Interviewer: The target is deoxyribose-phosphate aldolase from Thermosynechococcus vestitus.

Its sequence is: MTEHDLFDLAPYIDHTQLDPLATRADIERCCGEAEQWKFAAVCVMPVWVKTAVQLLHRTPVKVCTVIGFPSGAHTSSTKLYEAQEAVDSGATELDVVINLGWLKEGNSEAVYRDIAQICAETGVTVKAILETTVLTEEEKQLAVDICLDAGVAFLKTSTGWRGGATVADVRLLKRLSRDRVGIKASGGIRTREQALELINAGATRLGTSRSLDLMQV

The starting minibinder is: MIDLNALSPEEQYEVIYEALKEYFAESEWGRENGNEDGEVDLNKVPDDEYFAAFRELFPQLFR

Predicted starting complex, target first:
């Protein structure tokens, strides 16, 4: 237990286990750690949502999963089905990867419909993963505008598969969204100082598998 | 003094942001870069100065 006066990072943290090789034991450890430290959520692959919900349903720890992850290139109907199934299984937050190819060719309507239907049909917190490291500034502006119109609750920087959050990108997303939505920073967050820099930049959620390292004094 | 740990992350962001606005408005940087009303655009503050100010205003976060 941390001493009083230490700034508590736990309410920011989505404690993450997305390794495709993860076993039930790994999920149980992830959930146990999140309960012990009172993290905001766990973030697990869809196949593990029911398990995480069973372990955490009597706690305030939320269950988040990823949709169309990591590529974003799944069909929109597949993403919608995956999202609905996850919510039926008990997930209350969804991290949805946008279609990056459609974004890069300027097909704003397709990117919008892909995300908006998930927001409308599920009614839960949706965080749009933009994969900022592979976008130009113009593409980031377009993606932000689309996702705001679609009704997301958060913009999330990264899958972690193509690099991770930067202070510059978090500050940019905060500016582009005009503070209308939350920012989740993810990918490569391993130290308390990195976490504090991202919080200062405007992140109110942090996705990390190294959460215990962040809790060190 | 505000107990930041009693606030949600969203409330903490608001407190931190407003403190940084005041900090830079009263700083040498703010006098050189602010508008006629003394308002500053935090988006124009270089990253290193922005984080250094954060550390100065909220040293308890770094203990």
């Amino acid at each position: 237990m941390t001493e009083h006066d230490l700034f508590d990072l736990a309410p920011y943290i989505d404690h993450t286990q997305l390794d495709p090789l993860a076993t039930r034991a790994d999920i149980e450890r992830c959930c146990g750690e999140a309960e012990q430290w009172k993290f905001a959520a766990v973030c697990v692959m869809p196949v593990w949502v029911k398990t995480a919900v069973q372990l955490l349903h009597r706690t305030p720890v939320k269950v988040c999963t990823v949709i169309g992850f990591p590529s974003g290139a799944h069909t929109s109907s597949t993403k919608l089905y995956e999202a609905q199934e996850a919510v039926d299984s008990g997930a209350t937050e969804l991290d949805v990867v946008i279609n990056l190819g459609w974004l890069k060719e300027g097909n704003s309507e397709a990117v919008y419909r892909d995300i908006a239907q998930i927001c409308a049909e599920t009614g839960v917190t949706v965080k749009a993963i933009l994969e900022t490291t592979v976008l130009t500034e113009e593409e980031k502006q377009l993606a932000v505008d689309i996702c705001l119109d679609a009704g997301v609750a958060f913009l999330k920087t990264s899958t972690g598969w193509r690099g991770g959050a930067t202070v510059a990108d978090v500050r940019l997303l905060k500016r582009l969204s005009r503070d209308r939505v939350g920012i989740k920073a993810s990918g490569g967050i391993r130290t308390r100082e990195q976490a504090l820099e991202l919080i200062n930049a405007g992140a109110t959620r942090l996705g990390t598998s190294r959460s215990l390292d962040l809790m060190q004094v | 003094m505000i107990d930041l740990n009693a606030l949600s992350p969203e409330e903490q962001y608001e407190v931190i942001y407003e403190a940084l606005k005041e900090y830079f408005a009263e700083s040498e940087w703010g006098r050189e870069n602010g508008n006629e009303d003394g308002e500053v655009d935090l988006n124009k503050v270089p990253d290193d100065e922005y984080f250094a100010a954060f550390r100065e205003l909220f040293p308890q976060l770094f203990r």

Designer: Every structure and outcome here reflects a computed view of the interface, not a laboratory measurement.

Interviewer: Tell me what P9F, in the binder's first helix, does to predicted affinity.

Designer: It lowers it sharply. The binder's P9 rests against the target's P11, Y12 and T204, and with phenylalanine the binder has no reliable placement. A compact proline probably fits where a large aromatic ring cannot. The starting design remains the incumbent, the best so far, on which each change is made.

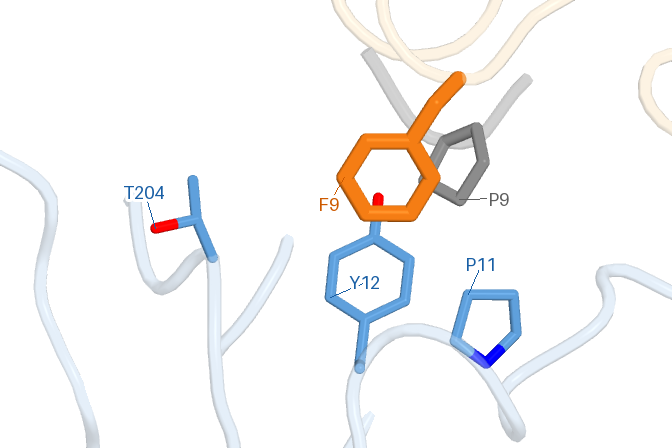
P9F near target P11, Y12 and T204, with the old binder laid onto the new pose; close-ups show old side chains in gray, new ones in orange and target residues in blue. The close-ups each come from a single predicted structure, whose polar contacts are dashed; the text follows the consensus of the predictions, so the two can differ.

Interviewer: Is predicted binding lower or higher after L4F, in a loop, together with F51K, in helix 3?

Designer: Essentially the same, so neither is kept. The binder's F4 touches target F7 as leucine does, and its K51 still lies against target E197 while also reaching V167. Elsewhere, contacts shuffle: binder I16 meets target N200, for instance, while binder D3 comes near the like-charged target E3. The two changes could be individually neutral or could offset each other.

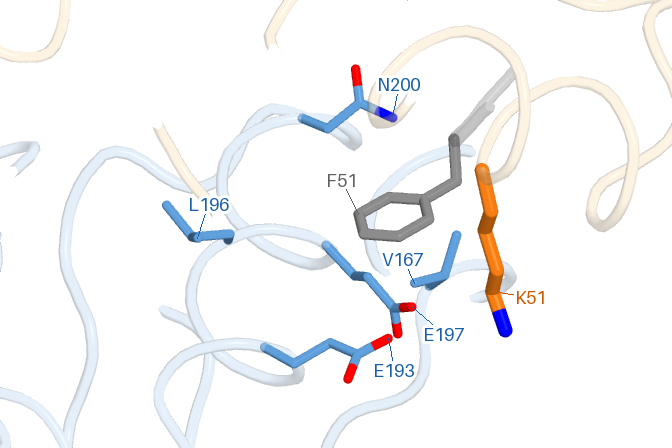
F51K with target V167, E193, L196, E197 and N200.

Interviewer: Is D47S, in helix 3, expected to let the binder engage the target more strongly?

Designer: No, far less strongly. The binder's D47 forms a salt bridge with R171 on a target helix. Serine has no charge to pair with arginine, and the modelled complex becomes uncertain, which suggests that this bridge is an anchor.

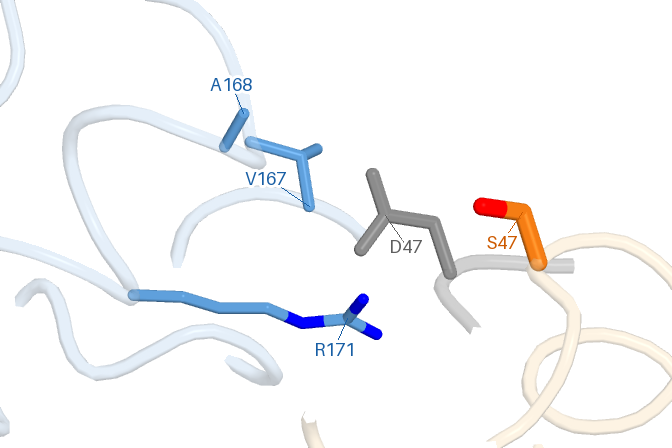
D47S with target V167, A168 and R171.

Interviewer: How does D47E alter the way the binder recognises the target?

Designer: Predicted recognition worsens. Glutamate keeps the negative charge, yet no dependable arrangement emerges. Its extra methylene may put the carboxylate out of position for target R171, so reach seems to matter as well as charge.

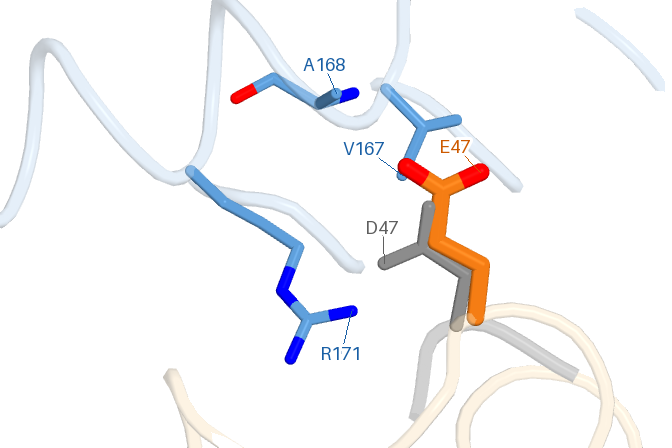
D47E with target V167, A168 and R171.

Interviewer: Does F51S weaken or strengthen binding?

Designer: It weakens it in the prediction. The binder's F51 lies against target E197, and with serine the docking is in doubt. Since lysine is tolerated here alongside L4F, I infer that the position needs some length, though not necessarily a ring.

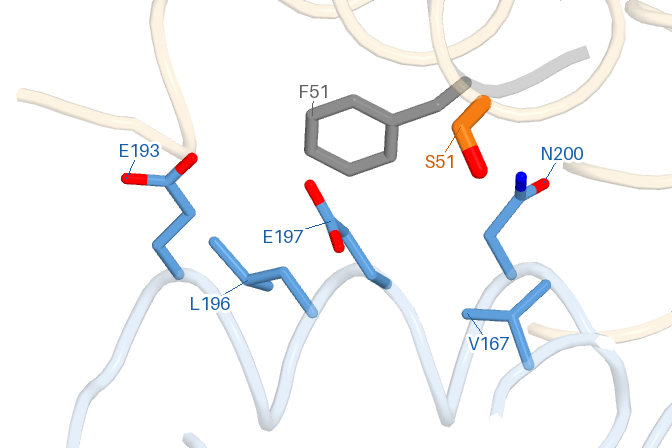
F51S with target V167, E193, L196, E197 and N200.

Interviewer: Does D47W, paired with the loop change Q60H, weaken the interaction?

Designer: Yes, the predicted interaction is much weaker, with no trustworthy binding mode. Tryptophan adds bulk and removes the charge that pairs with target R171, whereas binder Q60 has no consistent target contact to lose. Earlier rounds make D47W the likelier cause, but this one cannot separate them.

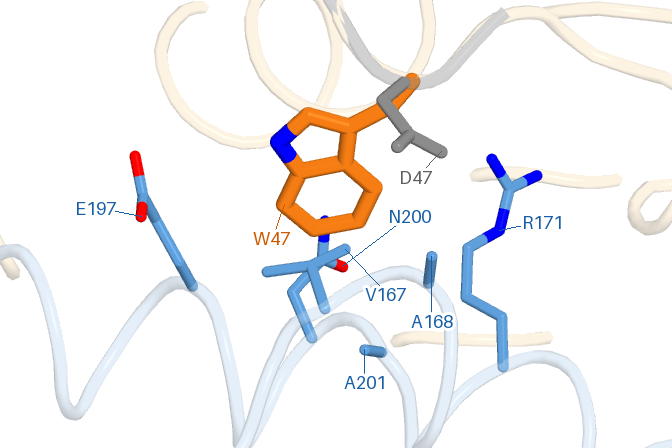
D47W with target V167, A168, R171, E197, N200 and A201.

Interviewer: Tell me what N43Q, in a binder loop, does to affinity.

Designer: It leaves computed affinity about unchanged. The binder's N43 touches target R175. The longer glutamine keeps that contact, leans on target R171 and hydrogen-bonds to its backbone. Extra contacts need not make a better design, and the incumbent stays.

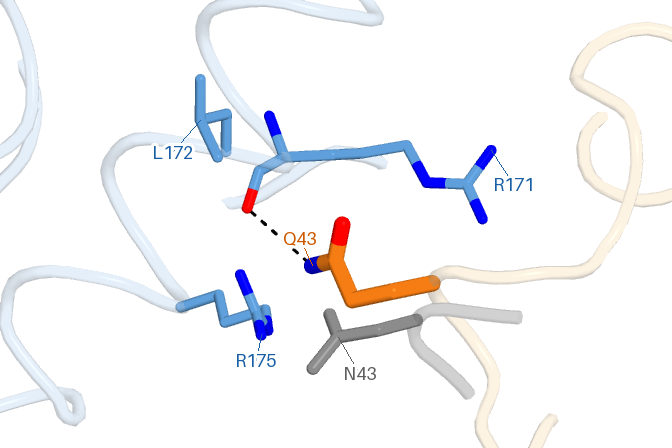
N43Q with target R171, L172 and R175.

Interviewer: Is binding lower or higher after Y50W, in helix 3?

Designer: Much lower, as modelled. The binder's Y50 sits against both R171 and N200 of the target, spanning two helices. With tryptophan, the binder's position becomes unclear. The larger double ring probably fits that space poorly, despite being aromatic too.

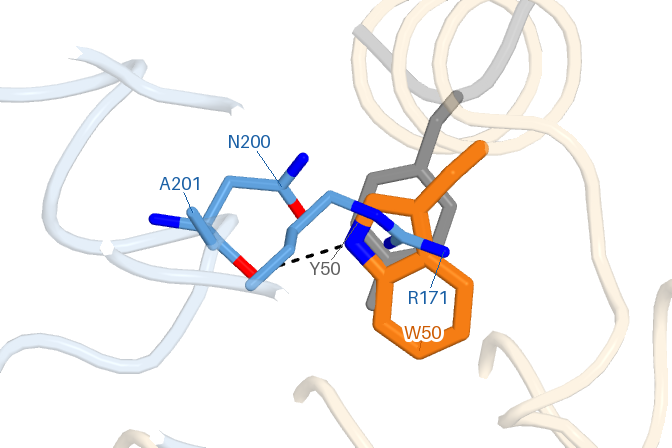
Y50W with target R171, N200 and A201.

Interviewer: Will Q60V and L61W, in the binder's C-terminal loop, let it engage more strongly?

Designer: No, less strongly, by prediction. The binder's L61 nestles against the target's hydrophobic F7 and L196, and its backbone hydrogen-bonds to target R192. The variant cannot be placed with confidence. Tryptophan may crowd that patch, but valine could also disturb the loop.

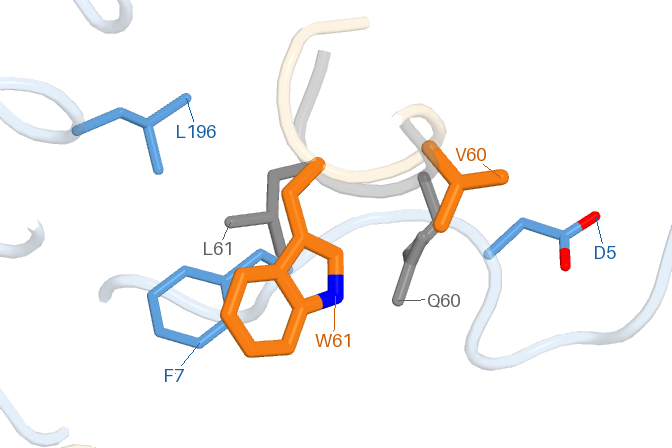
L61W and Q60V with target D5, F7 and L196.

Interviewer: How does R55H, in helix 3, alter recognition?

Designer: Modelled recognition worsens. The binder's R55 makes a salt bridge with target E193, which the shorter, mostly neutral histidine only grazes. Binder R63 gains contacts, including a salt bridge with target E3, but apparently these do not compensate. The starting design is still the incumbent.

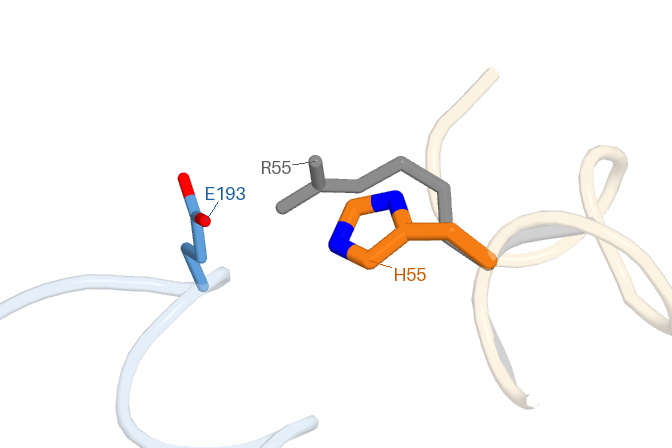
R55H with target E193.

Interviewer: Does Q12N, in helix 1, weaken or strengthen binding?

Designer: It greatly strengthens predicted binding, giving a new incumbent. The binder's Q12 presses against target F7 and Y12 and hydrogen-bonds to that tyrosine. Asparagine keeps the hydrogen bond and gives up the packing. Perhaps the shorter amide makes the bond with less strain, but the contacts alone do not explain so large a gain.

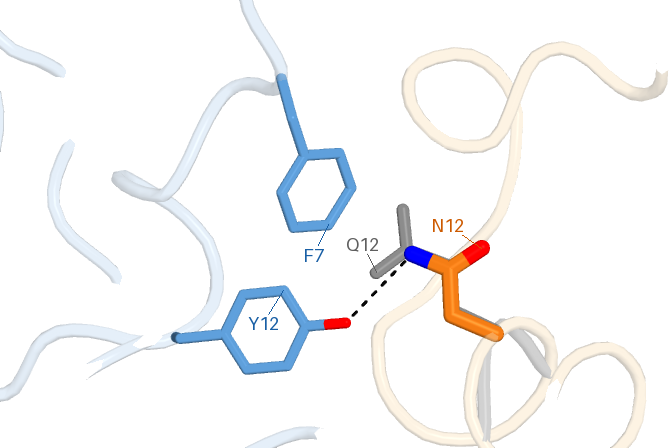
Q12N with target F7 and Y12.

Interviewer: On that background, does F51Q weaken the interaction?

Designer: No, the predicted interaction tightens, and the change is kept. Like phenylalanine, glutamine lies against target E197. It also touches target V167 and N200, and hydrogen-bonds to N200 and the backbone of E197. It seems to combine the reach serine lacks with an amide suited to this polar surface.

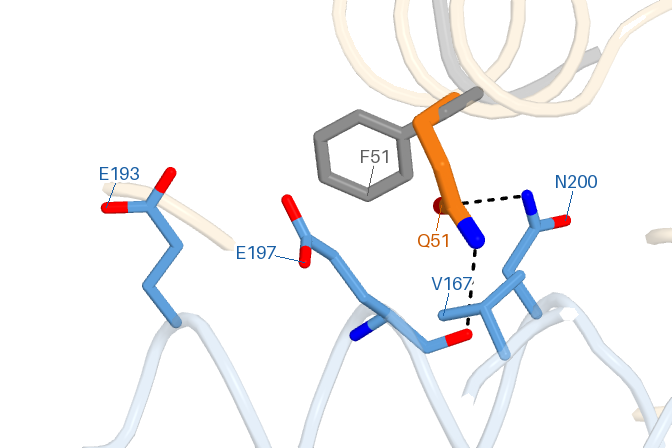
F51Q with target V167, E193, E197 and N200.

Interviewer: Tell me what I16F, in helix 1, does to affinity.

Designer: It raises predicted affinity slightly and joins the incumbent. The binder's I16 scarcely reaches target I199 and N200, while phenylalanine settles against I199. The larger hydrophobic side chain plausibly closes a small gap.

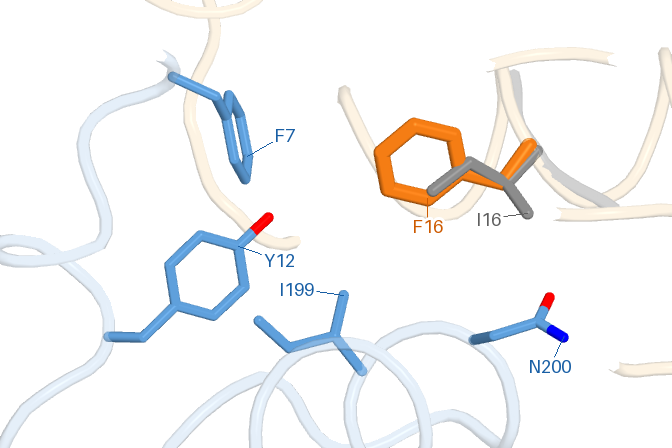
I16F with target F7, Y12, I199 and N200.

Interviewer: Is binding lower or higher after L20K in helix 1 and E49L in helix 3?

Designer: Higher in the prediction, and both carry forward. The binder's L20 just brushes target N200, whereas lysine hydrogen-bonds to its side chain and backbone. Binder Y13 also gains a hydrogen bond to target D179. Binder position 49 has no lasting target contact before or after, but it could influence its own helix, so neither change gets sole credit.

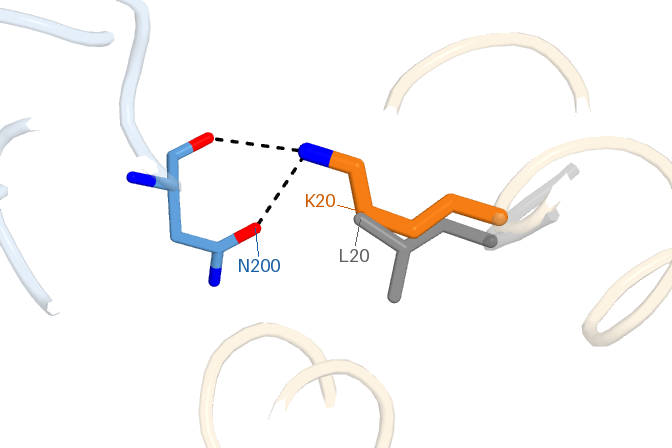
L20K with target N200.

Interviewer: Will N5F, in the binder's N-terminal loop, together with K20H, let it engage more strongly?

Designer: No, it is expected to bind far less strongly, so both are dropped. The binder's N5 hydrogen-bonds to the backbone of target L6 and D8. Phenylalanine lies along target D5 through D8, but its ring cannot make those bonds. Binder H20 keeps a hydrogen bond to target N200 but loses the one to its backbone. The binder's Y13 also loses target D179, and its R55 loses the salt bridge to target E193. I suspect the missing loop bonds, though nothing here isolates them.

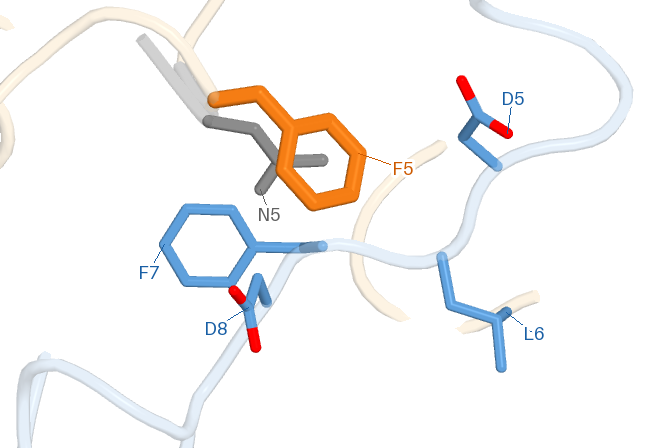
N5F with target D5, L6, F7 and D8.

Interviewer: How does K20S alter recognition?

Designer: Predicted recognition is essentially unchanged, and the incumbent keeps lysine. Serine hardly reaches target N200, so lysine's hydrogen bonds go, as do those from binder Y13 to target D179 and from the binder's Y50 backbone to N200. Meanwhile, binder N12 gains contact with target F7, and binder D47 with target V167 and A168. Either these compensate or lysine's bonds contribute little, which cautions against crediting them for the earlier gain.

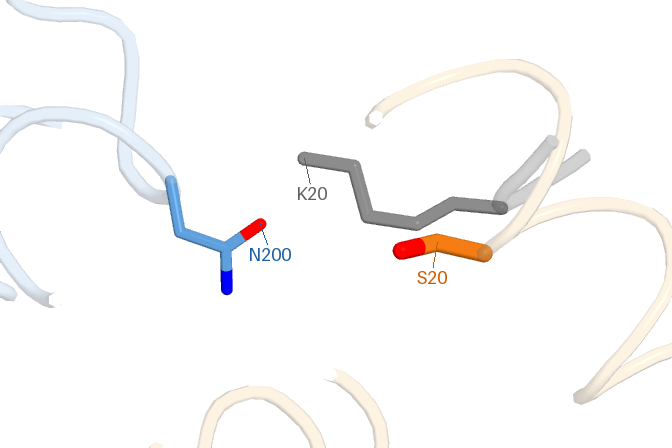
K20S with target N200.

Interviewer: Which design comes out best overall?

Designer: The one carrying Q12N, I16F, L20K, E49L and F51Q. It is predicted to bind far better than the start, with a confidently modelled interface.

Its sequence is: MIDLNALSPEENYEVFYEAKKEYFAESEWGRENGNEDGEVDLNKVPDDLYQAAFRELFPQLFR

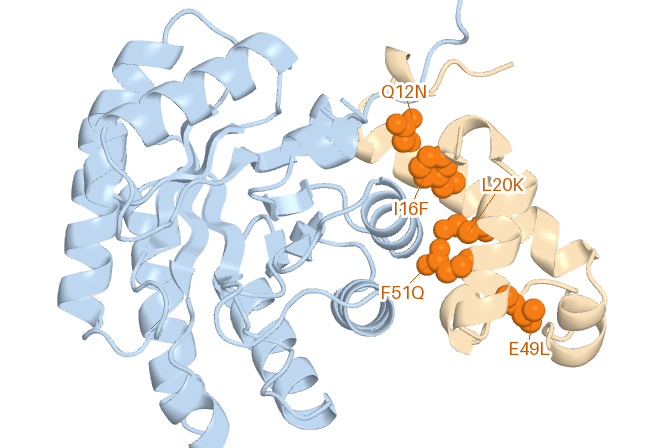
The whole final complex, with the target pale blue, the binder pale orange and the side chains that differ from the start as orange spheres.

Interviewer: What does this target want from a binder?

Designer: Near the target's N-terminus, the predictions favor compact binder residues: proline at 9 against target P11 and Y12, and asparagine at 12, the largest single gain, bonding to that tyrosine. They probably also favor an amide at 5 for the target's loop backbone.

Along the target's helices, they favor binder aspartate at 47 for target R171, arginine at 55 for E193, tyrosine at 50 across R171 and N200, and glutamine at 51 for E197 and N200. The binder's backbone at 42 and 45 also holds R171. Hydrophobic contact comes from binder F16 on target I199, a slight benefit, and binder L61 and F62 on target L196. Binder position 20 accepts lysine or serine.

The predictions argue against enlarging binder positions 9 and 50, and possibly 61, shrinking 51 to serine, or disturbing either salt bridge, even by exchanging aspartate for glutamate.